Sequence changes in a minibinder against an ABM domain-containing protein

The target is an ABM domain-containing protein, and the sequence used here may represent just one domain of it.

Target sequence: MILEVAVLDVIAGRTPQFEINFNMAKKLISSIEGFADLQLQRCLEQPNRYILLVNWDTLESHTTGFRQSAVYQEWKKLLHEFYNPFPVVQHYELINEA

The binder is a 64-residue minibinder with two helices and a short C-terminal loop.

Starting binder sequence: NNLTVPEANAIATILMARIRELRARLARRRARGLGPEDPISREIQGEIDELDAIMDPLLEVLGV

The site on the target includes a loop running from Tyr83 to Val89, rich in aromatic and aliphatic side chains. Nearby helices supply polar and charged residues such as Arg67, Lys76, His80 and Glu81, while strand residues Ala6, Leu8 and Leu52 add nonpolar surface.

All structures and outcomes here are computed, with each substitution's effect inferred from a predicted interface rather than measured. Substitutions always refer to the binder, and each mutant is compared with the parent sequence, meaning the best design at that point.

1. What does p.Leu62Lys + p.Val64Ala do at the end of helix 2 and in the terminal loop? Result: The pair is predicted to be strongly deleterious and is dropped. In the parent sequence, Leu62 rests against target Phe86 and shares a backbone hydrogen bond with target Val89. Binder Val64 contacts target His80, Phe86, Pro87 and Val89. The mutant cannot be placed reliably on the target. Adding a charge and removing nonpolar bulk probably undermine this hydrophobic cluster, although the two effects cannot be separated.

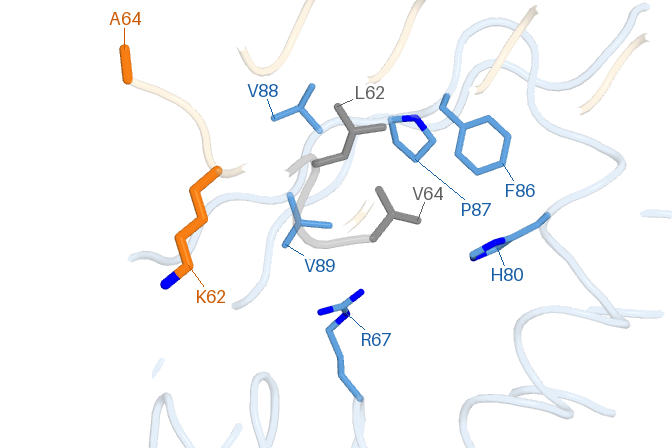
Binder p.Leu62Lys + p.Val64Ala is laid onto the parent pose, with old side chains gray, new ones orange, and target residues, including Phe86 and Val89, blue. The close-ups each come from a single predicted structure, whose polar contacts are dashed; some don't hold up in repeat predictions, and the text doesn't count them.

2. How does p.Leu59Glu + p.Val64Phe, in helix 2 and the terminal loop, compare? Result: This mutant is predicted to bind better and becomes the parent sequence. Like the leucine before it, binder Glu59 lies against target His80 and Phe86 and bonds through its backbone to Arg67. Its carboxylate adds a salt bridge to target Lys76 and a hydrogen bond to His80. Binder Phe64 loses valine's backbone bond to target Arg67, but keeps its packing partners and also reaches Ala6, Leu8 and Tyr83. Elsewhere, binder Asn9 gains contact with target Val88. Charge pairing and a better-filled hydrophobic pocket may both contribute.

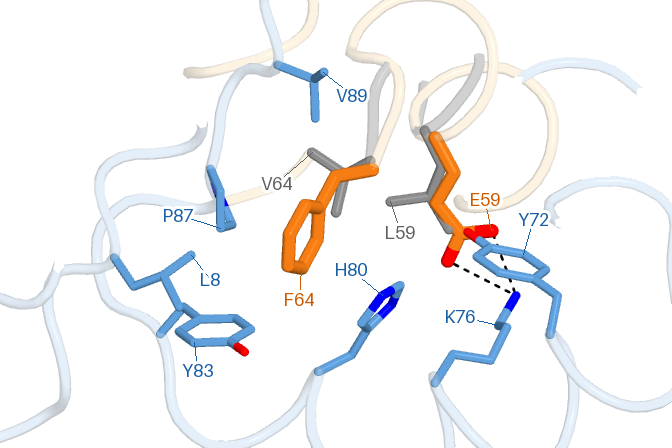
Binder p.Leu59Glu + p.Val64Phe is shown with target residues including Leu8, Lys76, His80 and Tyr83.

3. What follows from p.Arg20Lys in helix 1? Result: The calculation strongly disfavors it, so arginine stays. Binder Arg20 leans on target Ile11 and hydrogen-bonds to the backbone of target Glu81 and Tyr83. With lysine, no dependable arrangement of the complex emerges. Since both residues are positive, charge alone seems insufficient. Arginine's longer reach and flat guanidinium group, which can donate hydrogen bonds in several directions, probably matter here.

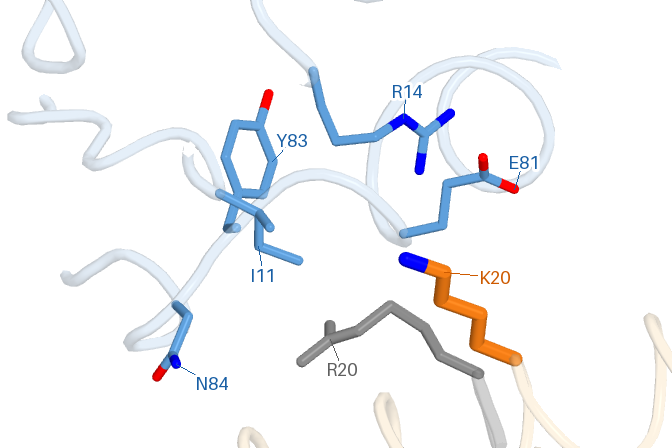
Binder p.Arg20Lys appears beside target Ile11, Arg14, Glu81, Tyr83 and Asn84.

4. How does helix 1 respond to p.Ala12Gln + p.Arg20Tyr? Result: The mutant is predicted to bind far worse and is set aside. In the parent sequence, the small Ala12 sits against target Phe86, while Arg20 bonds to the target backbone. Glutamine may crowd the first position, and tyrosine is unlikely to reproduce arginine's bonding at the second. The mutant's placement is too uncertain to check either idea.

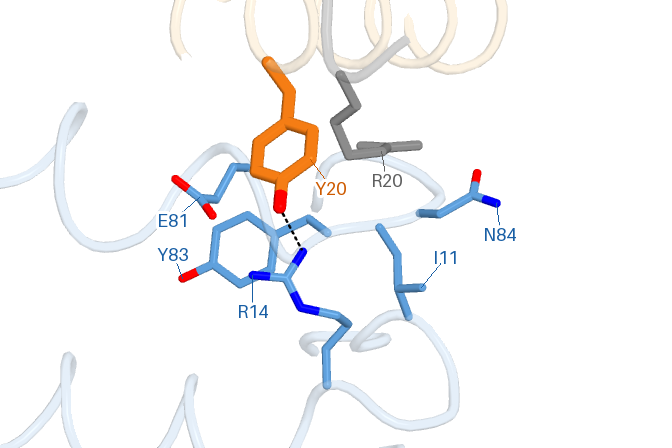
The p.Arg20Tyr substitution is drawn with target residues including Ile11, Glu81 and Tyr83.

5. What is the effect of p.Thr13Glu, also in helix 1? Result: It is predicted to be very harmful, and threonine is retained. Binder Thr13 touches target Pro85 and hydrogen-bonds to the backbone of target Phe86, whereas the mutant has no reliable binding geometry. A short hydroxyl-bearing side chain suits a close approach to a backbone. Glutamate is longer, charged and normally unable to donate a side-chain hydrogen bond, any of which could explain the outcome.

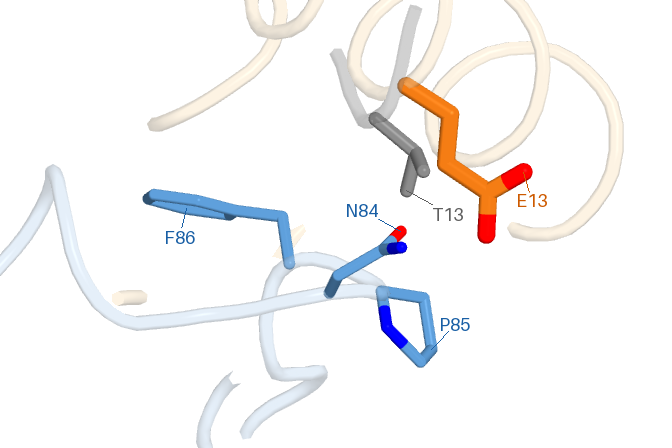
Binder p.Thr13Glu is shown near target Asn84, Pro85 and Phe86.

6. What happens with p.Ala12Gly + p.Met16Leu, on neighboring turns of helix 1? Result: The pair is strongly disfavored by the calculation and is not kept. Binder Ala12 contacts target Phe86, but glycine has no stable partner. Binder Met16 packs against target His80 and Phe86, whereas leucine only grazes these and Tyr83. A new contact between binder Phe64 and target Leu52 does not compensate. Looser packing around the target's Phe86 ring is a likely cause, and glycine may also destabilize the helix.

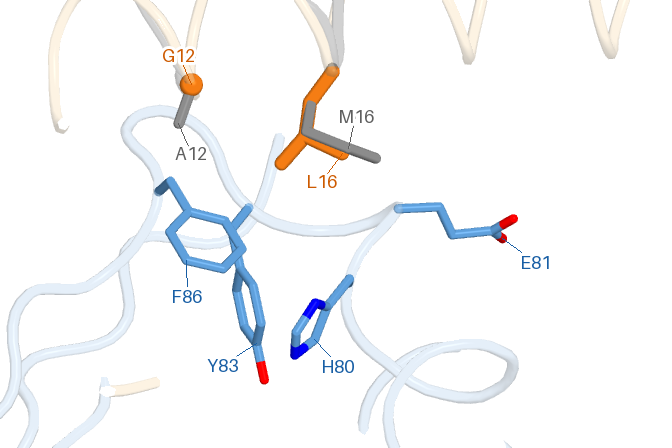
Binder p.Ala12Gly + p.Met16Leu appears with target His80, Glu81, Tyr83 and Phe86.

7. What does p.Glu59Ala do in helix 2? Result: It is predicted to be deleterious, so Glu59 remains. Alanine preserves the backbone hydrogen bond to target Arg67. It loses the salt bridge to target Lys76, the hydrogen bond to His80, and the packing against His80 and Phe86. This single substitution supports a role for the glutamate side chain, though it does not distinguish the polar interactions from the packing.

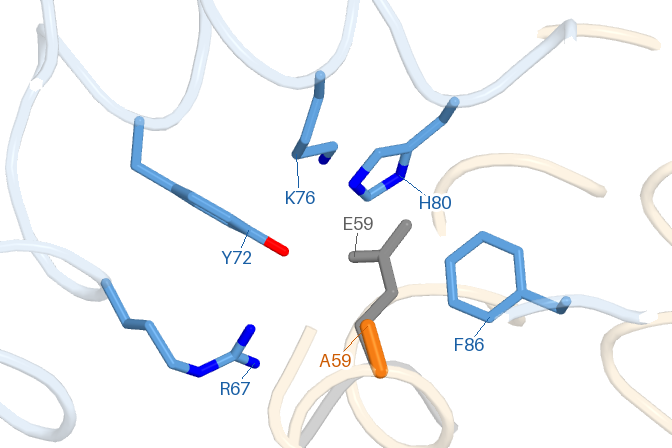
Binder p.Glu59Ala is drawn among target Arg67, Tyr72, Lys76, His80 and Phe86.

8. How does p.Asp56Tyr + p.Gly63Glu, in helix 2 and the terminal loop, fare? Result: Much worse binding is predicted, and the parent sequence stands. Binder Asp56 forms a salt bridge with target Lys76, while tyrosine finds no lasting contact. Binder Gly63 only brushes target His62, Arg67 and Val89, and its replacement packs against and hydrogen-bonds to target His91. The lost charge pair may outweigh that gain, or the loop may accommodate glutamate poorly.

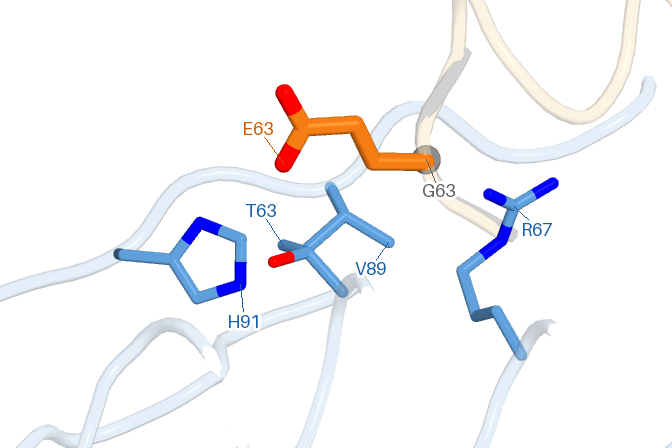
The p.Gly63Glu substitution is shown with target Thr63, Arg67, Val89 and His91.

9. What comes of p.Asn9Val + p.Ala12Ile in helix 1? Result: The combination is predicted to be highly deleterious and is discarded. Binder Val9 touches target Pro85 but lacks asparagine's hydrogen bond to the Phe86 backbone and its contact with Val88. Binder Ile12 still meets target Phe86, yet binder Met16 and Met55 both lose that ring, and binder Arg20 loses its bond to target Tyr83. Extra bulk at position 12 may displace neighboring contacts, compounding the missing hydrogen bond.

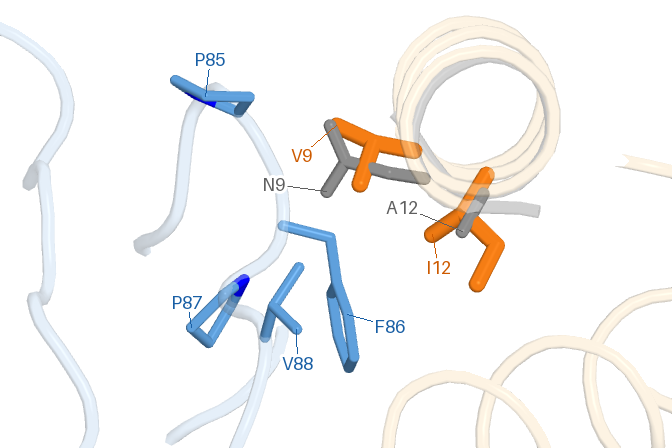
Binder p.Asn9Val + p.Ala12Ile appears alongside target Pro85, Phe86, Pro87 and Val88.

10. What about p.Val5Leu + p.Glu60Val, one substitution in each helix? Result: The calculation disfavors this mutant, and neither change is kept. Binder Val5 rests on target Val88, but the larger leucine makes no consistent contact. Binder position 60 only skims target Arg67, both before and after. The lost nonpolar contact is a plausible cause, though removing a negative charge near an arginine could also count.

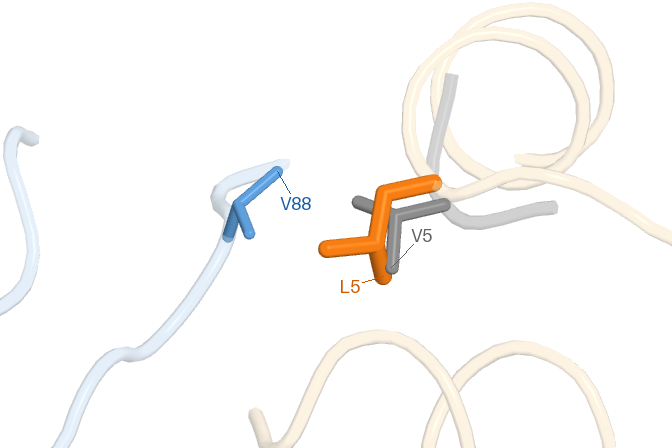
The p.Val5Leu substitution is drawn next to target Val88.

11. What is the outcome of p.Met16Asp + p.Glu59Lys, again spanning both helices? Result: The pair is predicted to be severely harmful and is rejected. In the parent sequence, both positions lie against target His80 and Phe86, and Glu59 also pairs with target Lys76. No trustworthy pose is obtained for the mutant. Aspartate would put a charge beside an aromatic ring, and lysine would turn attraction into repulsion, so either could be responsible.

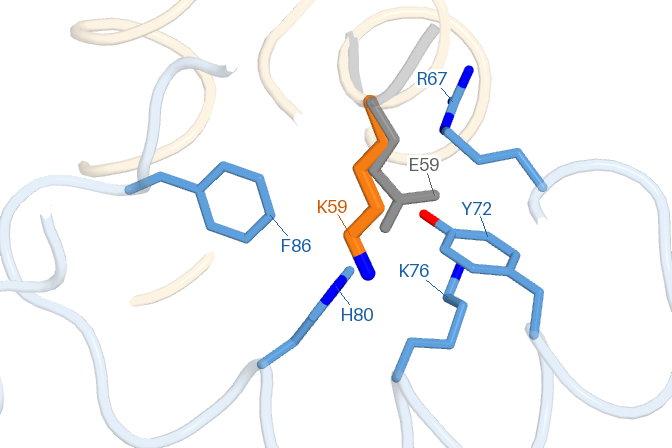
The p.Glu59Lys substitution is laid onto the parent pose, with target residues including Lys76, His80 and Phe86.

12. How does the terminal loop take p.Gly63Gln + p.Phe64Ile? Result: The change is predicted to be roughly neutral, and the parent sequence is retained. Binder Ile64 keeps contact with target Phe86, Pro87 and Val89 and adds a backbone bond to Arg67, but gives up Ala6, Leu8, His80 and Tyr83. Binder Gln63 replaces glycine's faint contacts with packing against target Val89 and His91. Binder Glu60 also gains a salt bridge to target Arg67, and binder Leu62 meets target Val88. These gains may offset the missing ring, so isoleucine alone need not equal phenylalanine.

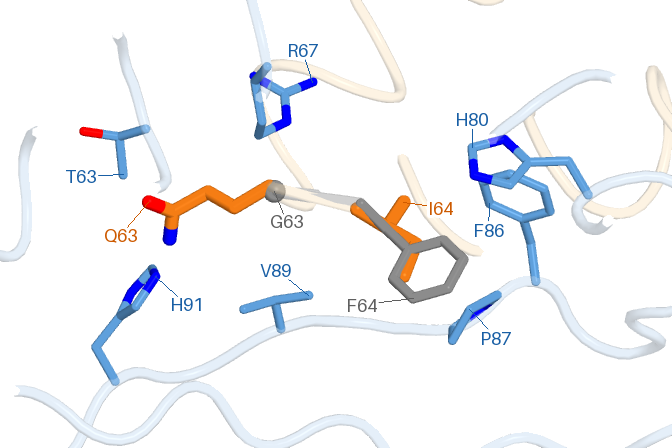
Binder p.Gly63Gln + p.Phe64Ile is shown with target residues including Arg67, Phe86, Val89 and His91.

13. What does p.Phe64His do at the binder's C terminus? Result: This mutant is predicted to bind worse, so phenylalanine stays. Histidine retains packing with target Tyr83, Pro87 and Val89, picks up Trp75, and adds hydrogen bonds to His80 and Tyr83. However, it no longer packs against target Ala6, Leu8, His80 or Phe86. The pocket appears to reward nonpolar contact more than the extra bonds of a smaller, polar ring.

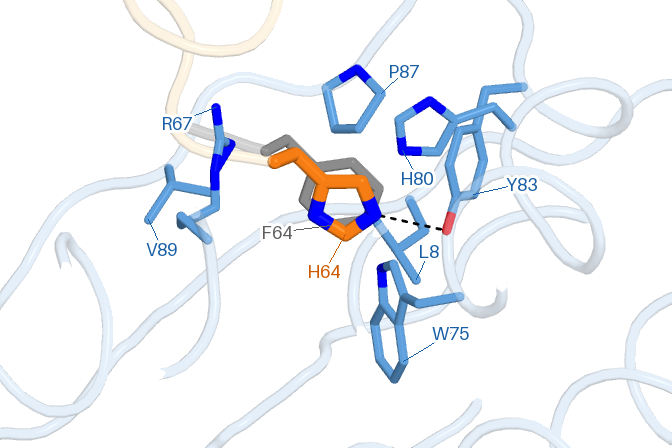
Binder p.Phe64His appears among target residues including Leu8, Trp75, His80 and Tyr83.

14. How does p.Asn9Gln in helix 1 compare? Result: It is predicted to be beneficial and is carried into the parent sequence. Glutamine keeps asparagine's hydrogen bond to the backbone of target Phe86 and its contact with Val88, while also reaching Pro85. Elsewhere, binder Glu59 now packs against target Lys76. The extra methylene group seems to extend contact along the target loop while preserving the amide's bond.

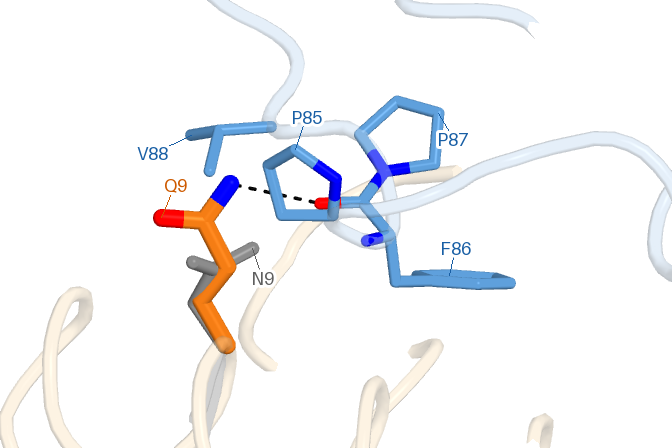
Binder p.Asn9Gln is drawn beside target Pro85, Phe86, Pro87 and Val88.

15. What happens with p.Arg20His + p.Leu62Met, in helices 1 and 2? Result: The calculation heavily disfavors the pair, leaving the parent sequence unchanged. Binder His20 hydrogen-bonds to target Arg14 in place of arginine's contacts with Ile11, Glu81 and Tyr83. Binder Met62 keeps leucine's interactions and adds target Val88, while binder Thr13 gains target Asn84. Losing Arg20 is the likelier cause, given the lysine result, although methionine is not tested alone.

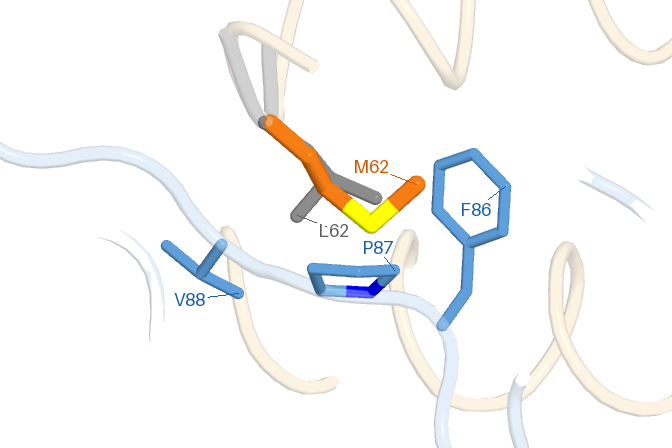
The p.Leu62Met substitution is shown with target Phe86, Pro87 and Val88.

16. What is the effect of p.Asn1Ser in the binder's N-terminal loop? Result: It is predicted to be essentially harmless, but is not adopted. Neither asparagine nor serine makes a persistent target contact, which fits the lack of change.

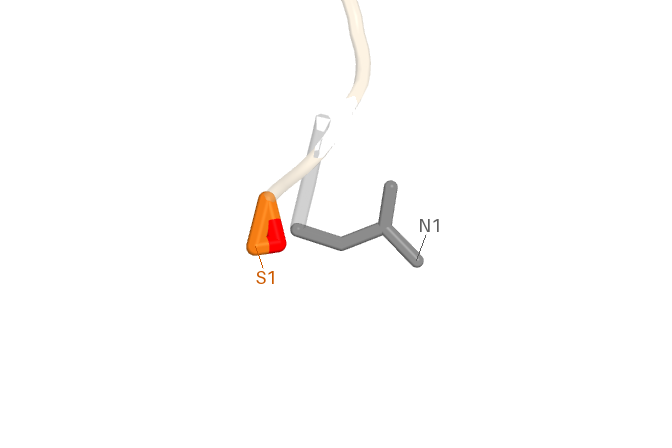
Binder p.Asn1Ser is shown, with no target residue near enough to draw.

17. How does p.Arg29Asn in helix 1 fare? Result: Predicted binding is about the same, and the parent sequence is kept. Neither side chain engages the target steadily, which probably explains why this arginine can be replaced while binder Arg20 is so sensitive.

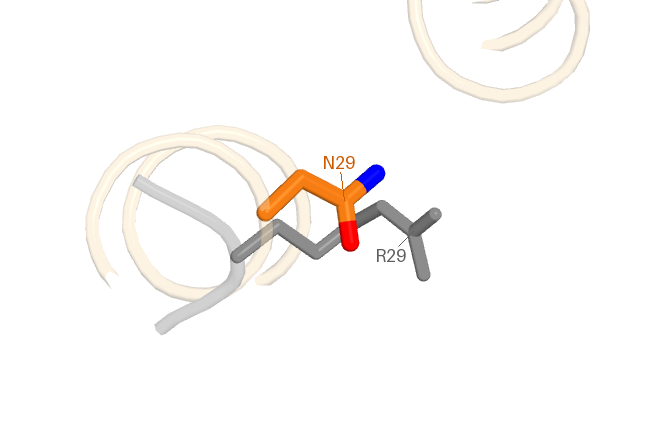
Binder p.Arg29Asn appears alone, since no target residue lies close by.

The best design overall is mutant 14, which carries p.Asn9Gln + p.Leu59Glu + p.Val64Phe relative to the start. It is predicted to bind far better than the starting design, and its interface is modelled with confidence.

Final binder sequence: NNLTVPEAQAIATILMARIRELRARLARRRARGLGPEDPISREIQGEIDELDAIMDPLEEVLGF

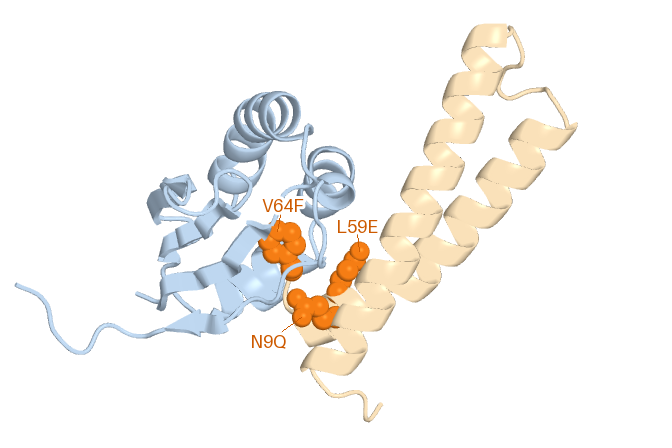
The whole final complex shows the target in pale blue and the binder in pale orange, with side chains that differ from the start as orange spheres.

What does this target want from a binder? The predictions favor a close fit around target Phe86, supplied by binder Ala12, Met16, Met55, Glu59, Leu62 and Phe64. Position 64 is best served by a large nonpolar side chain, with phenylalanine reaching target Ala6 and Leu8. Alanine at 12, methionine at 16 and valine at 5 appear worth preserving, although that evidence comes from paired substitutions.

Around this core, the predictions favor hydrogen bonds to the target backbone from an amide at binder position 9, preferably glutamine, from threonine at 13 and from arginine at 20. They also favor glutamate at 59, and probably aspartate at 56, facing target Lys76. They argue against replacing binder Arg20, even with lysine, putting glutamate at 13, trimming Glu59 to alanine, or bringing a polar ring to 64. New charges at the nonpolar positions 16 and 62 are also suspect, while positions 1 and 29 tolerate the substitutions tried.